# Residue replacements in a nanobody designed against a BrnT family toxin

Target, a BrnT family toxin from Phyllobacterium: MSKFEWDEEKAKRNLRKHGVAFEILDQFEFDTAIEWIDDRYDYGEERIIATAFAGNKLYRLVYTMRGFAPRAISLREANRKEVDEYVRAKKQNMD

Starting nanobody, numbered sequentially along the chain: QVQLQESGGGLVQPGGSLRLSCAASGTSLRNSLMGWYRQAPGKERELVASIFSGVGKGYAESVEGRFTISRDNVKNTLYLQMNSLKPEDTAMYYCRDIVTKSWGQGTQVTVSS

All structures and binding effects described here are computed, not measured.

(1) The first design combines R30W in CDR1 with S53Y and V55I in CDR2. In the starting nanobody, R30 rests on target D31, S53 hydrogen-bonds to target E35 and Y63, and V55 lies against target E35, I37 and I48. The design is a poorer predicted binder, so the starting sequence stands as the current lead. No reliable pose emerges. Tyrosine may be too bulky for the serine's site, but the replacements cannot be judged separately.

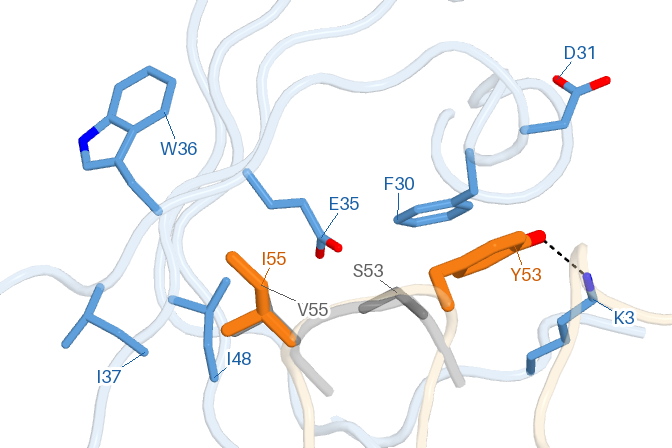
V55I and S53Y near target E35, I37 and I48, with old side chains gray, new ones orange and target residues blue. Only one of the repeated predictions is pictured each time, with dashes for its possible hydrogen bonds; the text goes by what most predictions agree on, which may be fewer bonds.

(2) S32K and L33I in CDR1 accompany G56D in CDR2. S32 grazes target K3, L33 sits on target P70, and G56 lightly touches target I48, Y63 and M65. This is a much poorer predicted binder than the current lead, and its placement is uncertain. Lysine beside another lysine, or aspartate against a largely nonpolar patch, could be responsible.

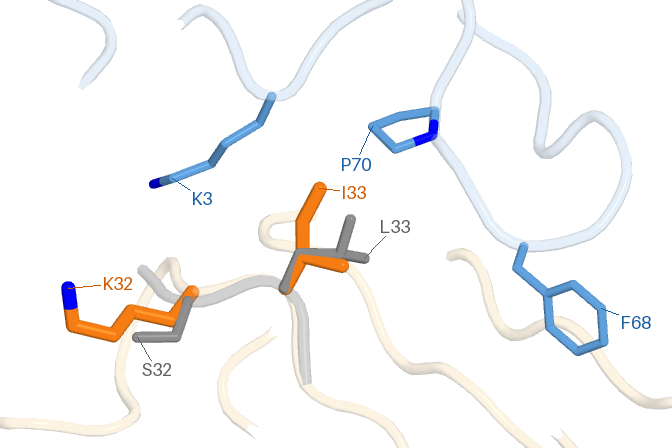
L33I and S32K, laid onto the earlier pose, with target K3, F68 and P70.

(3) Y59M replaces a CDR2 tyrosine that only brushes target F68. Predicted binding is about the same, and the replacement is not kept. Methionine touches F68 just as lightly, while binder N31 gains contact with target F30. Position 59 seems too peripheral for its ring to matter.

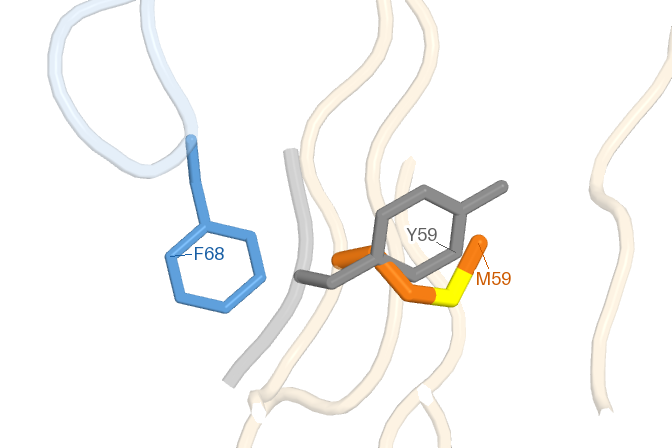
Y59M beside target F68.

(4) S32K is paired with G56L, altering the binder's light contacts with target K3 and with target I48, Y63 and M65, respectively. The result is a poorer predicted binder with no dependable pose. Leucine suits nonpolar neighbors in principle, but there may be no room for it, and the lysine remains an equally possible cause.

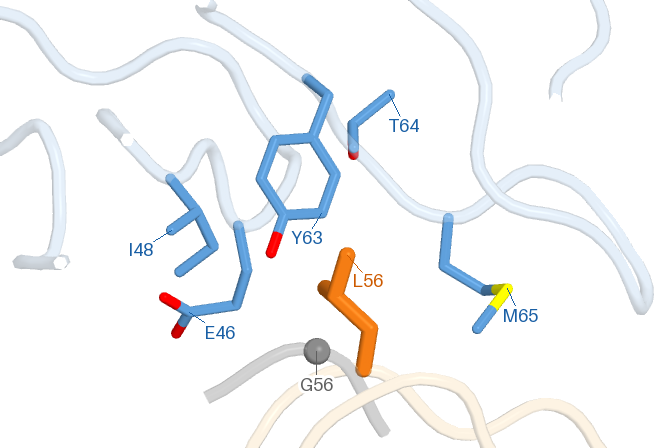
G56L with target I48, Y63 and M65.

(5) F52E, V55I and K57R all fall in CDR2. F52 nestles among target K3, F4, F30, Y63, M65 and P70. V55 meets target E35, I37 and I48, and K57 skims target M65. Together they give a much poorer predicted binder, which cannot be placed with confidence. A carboxylate in the mostly hydrophobic pocket around position 52 is the likeliest cause, though it is not tested alone.

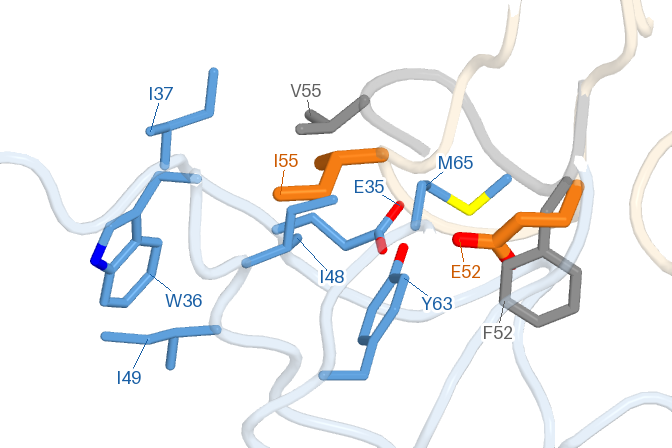
F52E and V55I, laid onto the earlier pose, with target E35, I37, I48, Y63 and M65.

(6) F52S alone changes the ring that occupies this pocket, between target F4, F30, Y63 and their neighbors. The design is a much poorer predicted binder than the current lead and has no trustworthy pose. A small polar side chain probably leaves the hydrophobic surface unfilled.

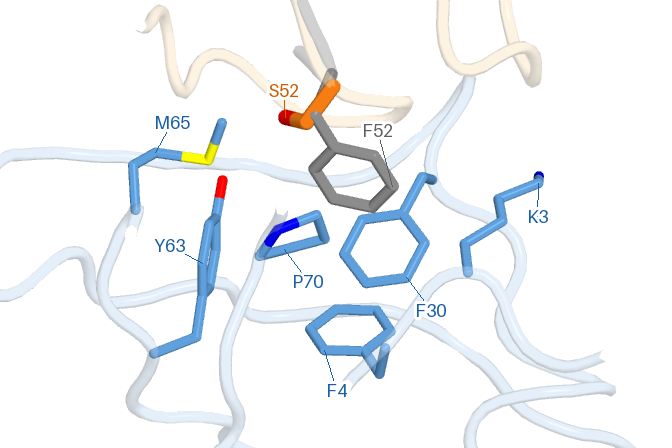
F52S, laid onto the earlier pose, among target K3, F4, F30, Y63, M65 and P70.

(7) V55G acts on the valine lying against target strand residues E35, I37 and I48. A much poorer predicted binder results, again without a clear pose. Glycine has no side chain to cover the isoleucines and may also loosen the loop, so position 55 appears to be another hydrophobic anchor.

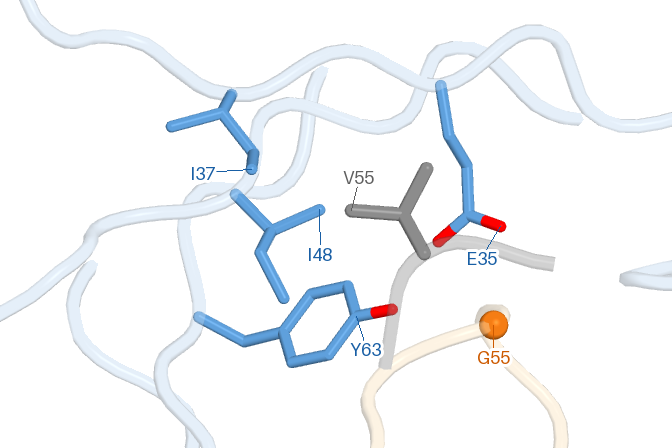
V55G, laid onto the earlier pose, with target E35, I37, I48 and Y63.

(8) S50L replaces a CDR2 serine that rests on target F68 and hydrogen-bonds to its backbone. Predicted binding is essentially unchanged, and the current lead stays. Leucine still lies against F68 but cannot make the hydrogen bond. Binder N31 trades its bonds to target K3 and D31 for one to the target A33 backbone, and binder R30 leaves D31. Binder F52 reaches target S2, and the binder G54 backbone bonds to target E35. The gains and losses may cancel.

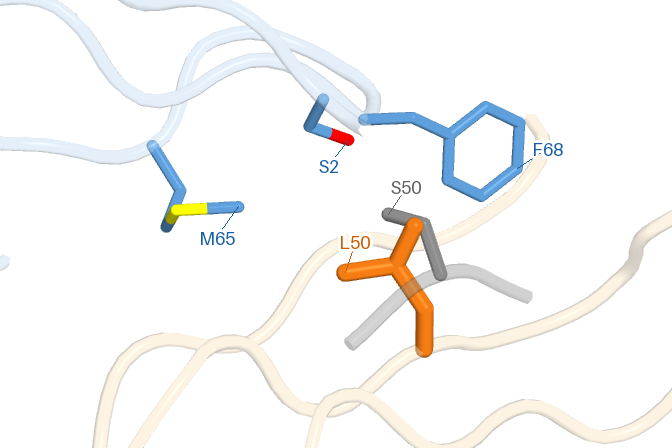
S50L with target S2, M65 and F68.

(9) N31D in CDR1 is combined with S50K. N31 lies on target D31, bonds to the backbone of target F30 and D31, and bonds through its own backbone to target K3. S50 engages target F68. The pair makes a much poorer predicted binder whose pose is unresolved. Aspartate lacks asparagine's side-chain hydrogen-bond donor and could repel D31, while lysine brings a charge next to F68. Either could account for the loss.

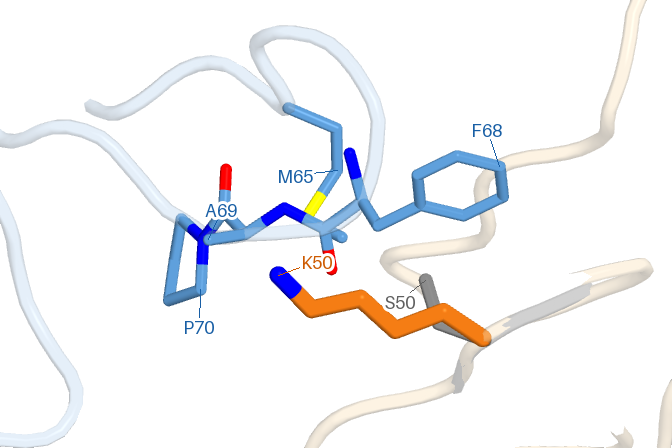
S50K, laid onto the earlier pose, with target M65, F68, A69 and P70.

(10) This design carries N31F, V55L and G58T. N31 supplies the hydrogen bonds just described, V55 contacts target E35, I37 and I48, and G58 in CDR2 grazes target M65, G67 and F68. It is a much poorer predicted binder, with no reliable placement. A phenyl ring cannot reproduce the asparagine's side-chain bonds, which is one plausible cause among the three replacements.

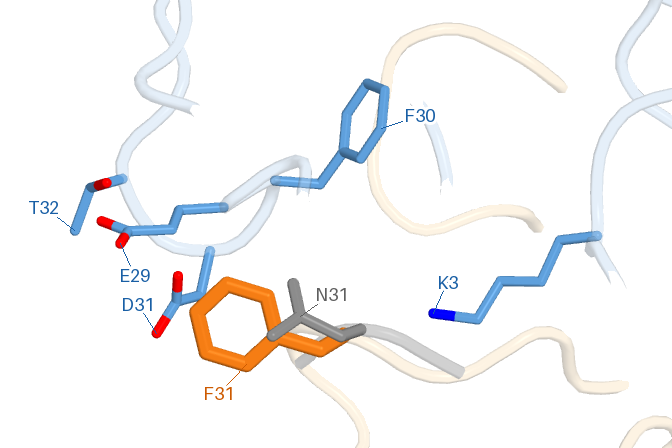
N31F, laid onto the earlier pose, with target K3, E29, F30 and D31.

(11) F52W and G56L enlarge the pocket residue and a nearby glycine, both of which touch target Y63 and M65. Compared with the current lead, this is a much poorer predicted binder, and no convincing pose is found. The added bulk at either position may exceed the space available.

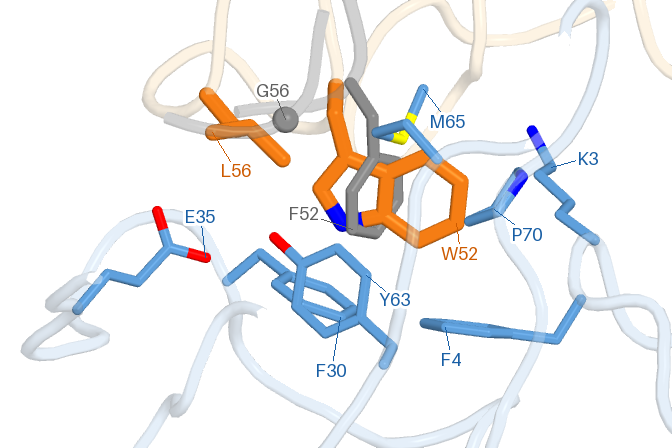
F52W and G56L with target F4, F30, Y63, M65 and P70.

(12) S53G and V55L replace the serine bonded to target E35 and Y63 and the valine on target E35, I37 and I48. The design is a better predicted binder and becomes the current lead. G53 only brushes target F30, E35 and Y63, while L55 keeps the valine's contacts and extends to target W36. Binder R30 forms a salt bridge with E35 and hydrogen bonds to the backbone of target F30 and A33. Leucine may cover the strands more fully, and glycine may leave E35 open to the arginine. Neither can be credited alone, and design 10 shows that leucine does not guarantee a gain.

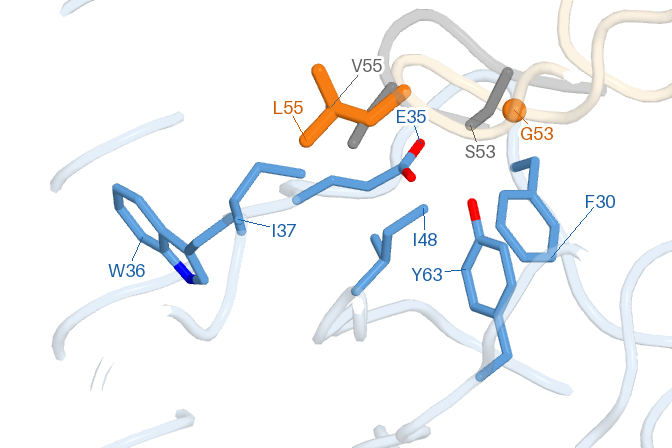
V55L and S53G with target F30, E35, W36, I37, I48 and Y63.

(13) N31S, F52Y and G58D are made in the new lead. N31 bonds to target K3 and F30, F52 fills the pocket, and G58 skims target M65, G67 and F68. The outcome is a much poorer predicted binder of uncertain pose. Serine may be too short to replace the asparagine, and the tyrosine hydroxyl and the aspartate both bring polar groups to largely nonpolar surfaces.

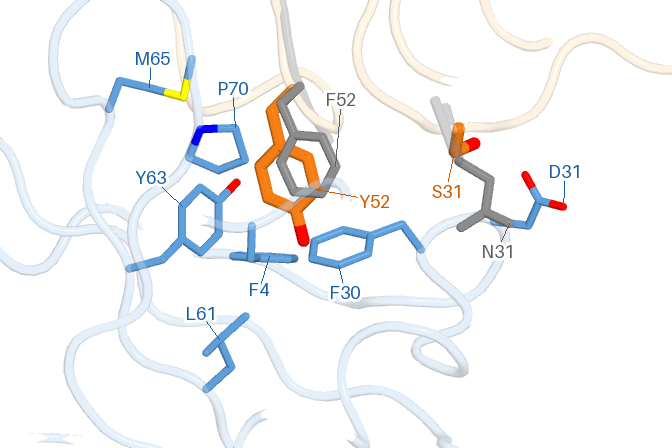
F52Y and N31S, laid onto the earlier pose, with target F4, F30, D31, Y63 and P70.

(14) F52I alone replaces the ring contacting target K3, F4, F30, Y63, M65 and P70. This yields a better predicted binder, which takes over as the current lead. Isoleucine keeps K3, F30, Y63 and P70 but gives up F4 and M65, and binder R30 loses the salt bridge and hydrogen bonds gained in design 12. The contacts therefore do not explain the gain. A compact hydrophobic side chain may simply fit more comfortably, which would agree with the results for the polar and larger residues tried here.

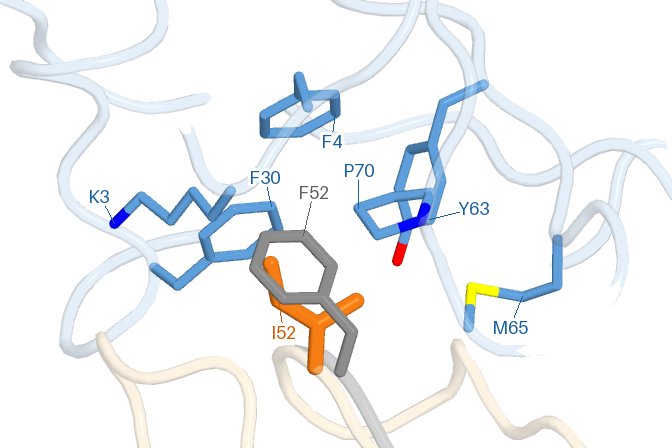
F52I among target K3, F4, F30, Y63, M65 and P70.

(15) G58A adds a methyl group where the binder grazes target M65, G67 and F68. The design is neither a better nor a poorer predicted binder and is set aside. Alanine settles against M65 and F68, but the added surface is presumably too small to matter.

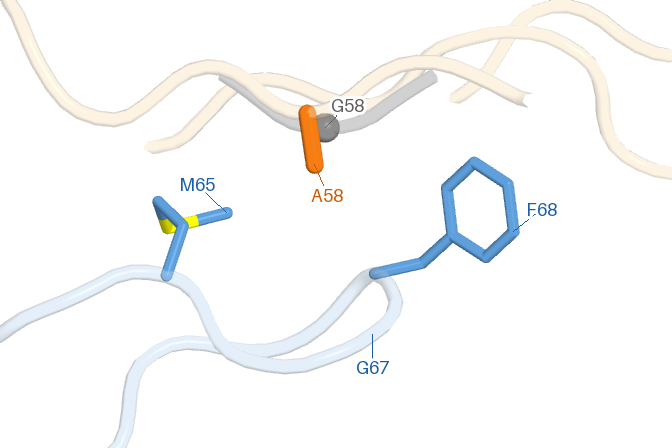
G58A with target M65, G67 and F68.

(16) G54K in CDR2 joins I98L and K101G in CDR3. The G54 backbone hydrogen-bonds to target E35, while I98 and K101 lightly touch target M1. The combination is a better predicted binder, and all three replacements pass into the current lead. K54 retains the backbone bond, L98 still brushes M1, G101 has no persistent target contact, and binder I52 now reaches target F4. A positive charge near E35 could help, but no salt bridge appears, and the source of the gain is unresolved.

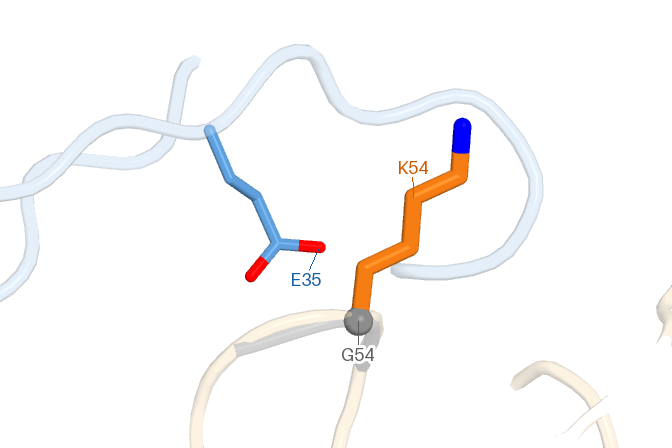
G54K beside target E35.

(17) R30K and G58L alter the arginine resting on target D31 and the glycine near target M65, G67 and F68. The design is a poorer predicted binder and is dropped. K30 nonetheless adds a salt bridge with D31, and L58 lies against target M65, R66 and G67. Binder L33 gains target A69, binder I52 gains M65, and the binder G56 backbone bonds to target Y63, while binder S50 stops packing against F68. Leucine may disturb the fit around F68, but the contacts do not clearly explain the decline.

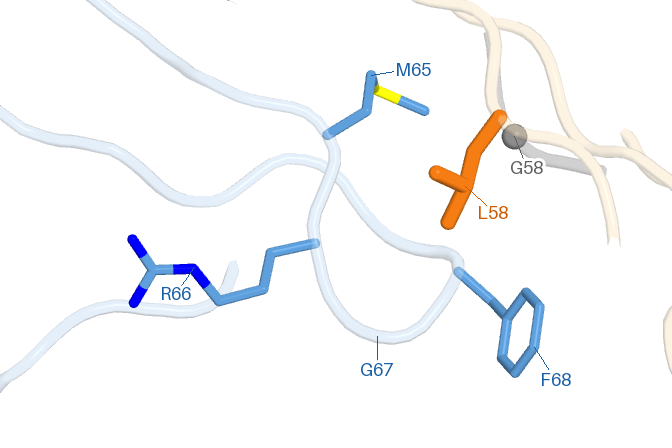
G58L with target M65, R66, G67 and F68.

(18) L33D, G56I and G58Y replace the leucine on target P70 and the glycines that skim target I48, Y63, M65, G67 and F68. This is a much poorer predicted binder than the current lead, with no credible pose. Aspartate is a poor partner for a proline ring, and large side chains at the glycine positions may keep CDR2 from lying close to the target.

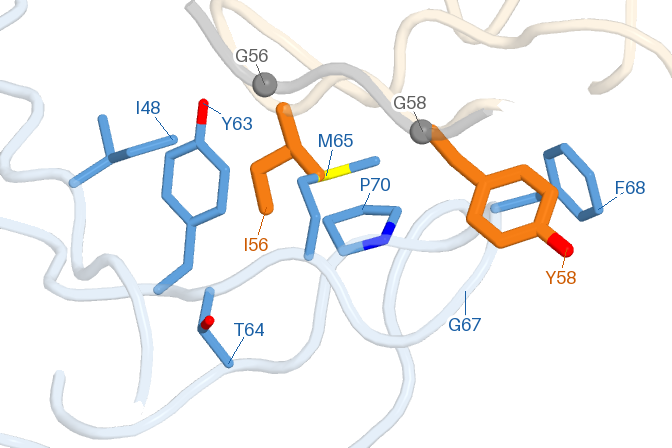
G56I and G58Y, laid onto the earlier pose, with target I48, Y63, M65, G67 and F68.

(19) G58A is made again, now in the lead from design 16, where G58 still grazes target M65, G67 and F68. Predicted binding stays about level, and glycine is retained. Alanine again contacts M65 and F68, while binder L33 gains target A69 and binder I52 loses target F4. The methyl group appears to be tolerated without benefit.

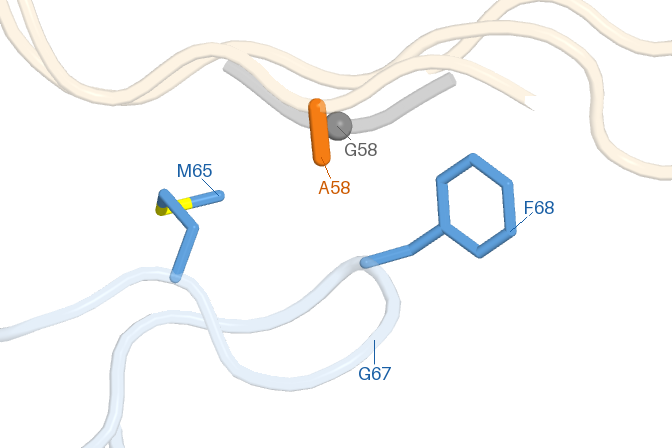
G58A in the later lead, with target M65, G67 and F68.

The best sequence overall is design 16, which carries F52I, S53G, G54K, V55L, I98L and K101G. It is a much better predicted binder than the starting nanobody, and its interface is modelled with confidence.

Final nanobody: QVQLQESGGGLVQPGGSLRLSCAASGTSLRNSLMGWYRQAPGKERELVASIIGKLGKGYAESVEGRFTISRDNVKNTLYLQMNSLKPEDTAMYYCRDLVTGSWGQGTQVTVSS

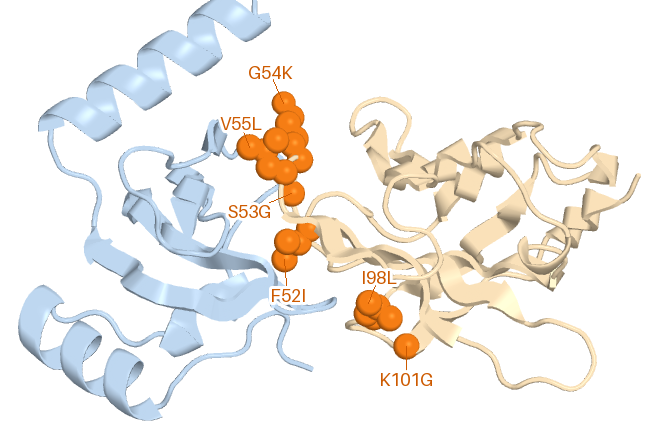
The final complex, with the target pale blue, the binder pale orange and side chains that differ from the start as orange spheres.

The predictions favor a binder with two hydrophobic anchors in CDR2. Position 52 occupies the pocket formed by target K3, F4, F30, Y63 and P70, where isoleucine does better than phenylalanine and serine does much worse. Position 55 needs an aliphatic side chain over target E35, W36, I37 and I48. The best design has leucine there and glycine at 53, with the backbones of K54 and L55 hydrogen-bonding to target E35.

Around these anchors, the predictions favor keeping binder N31 for its hydrogen bonds to target K3, F30 and D31, and binder L33 on target P70. Framework L47 and S50 cover target F68, although leucine is also tolerated at 50. Binder R30 on target D31 and binder V99 on target K3 complete the interface. Glycine is favored at binder position 56, and glycine or alanine at 58.

The changes to avoid are stripping either anchor of its hydrophobic side chain and, less certainly because they were tested only in combinations, replacing N31, placing charges at 33, 50 or 52, and adding bulk at 52, 53, 56 or 58. Extra contacts or a new salt bridge do not by themselves make a better predicted binder.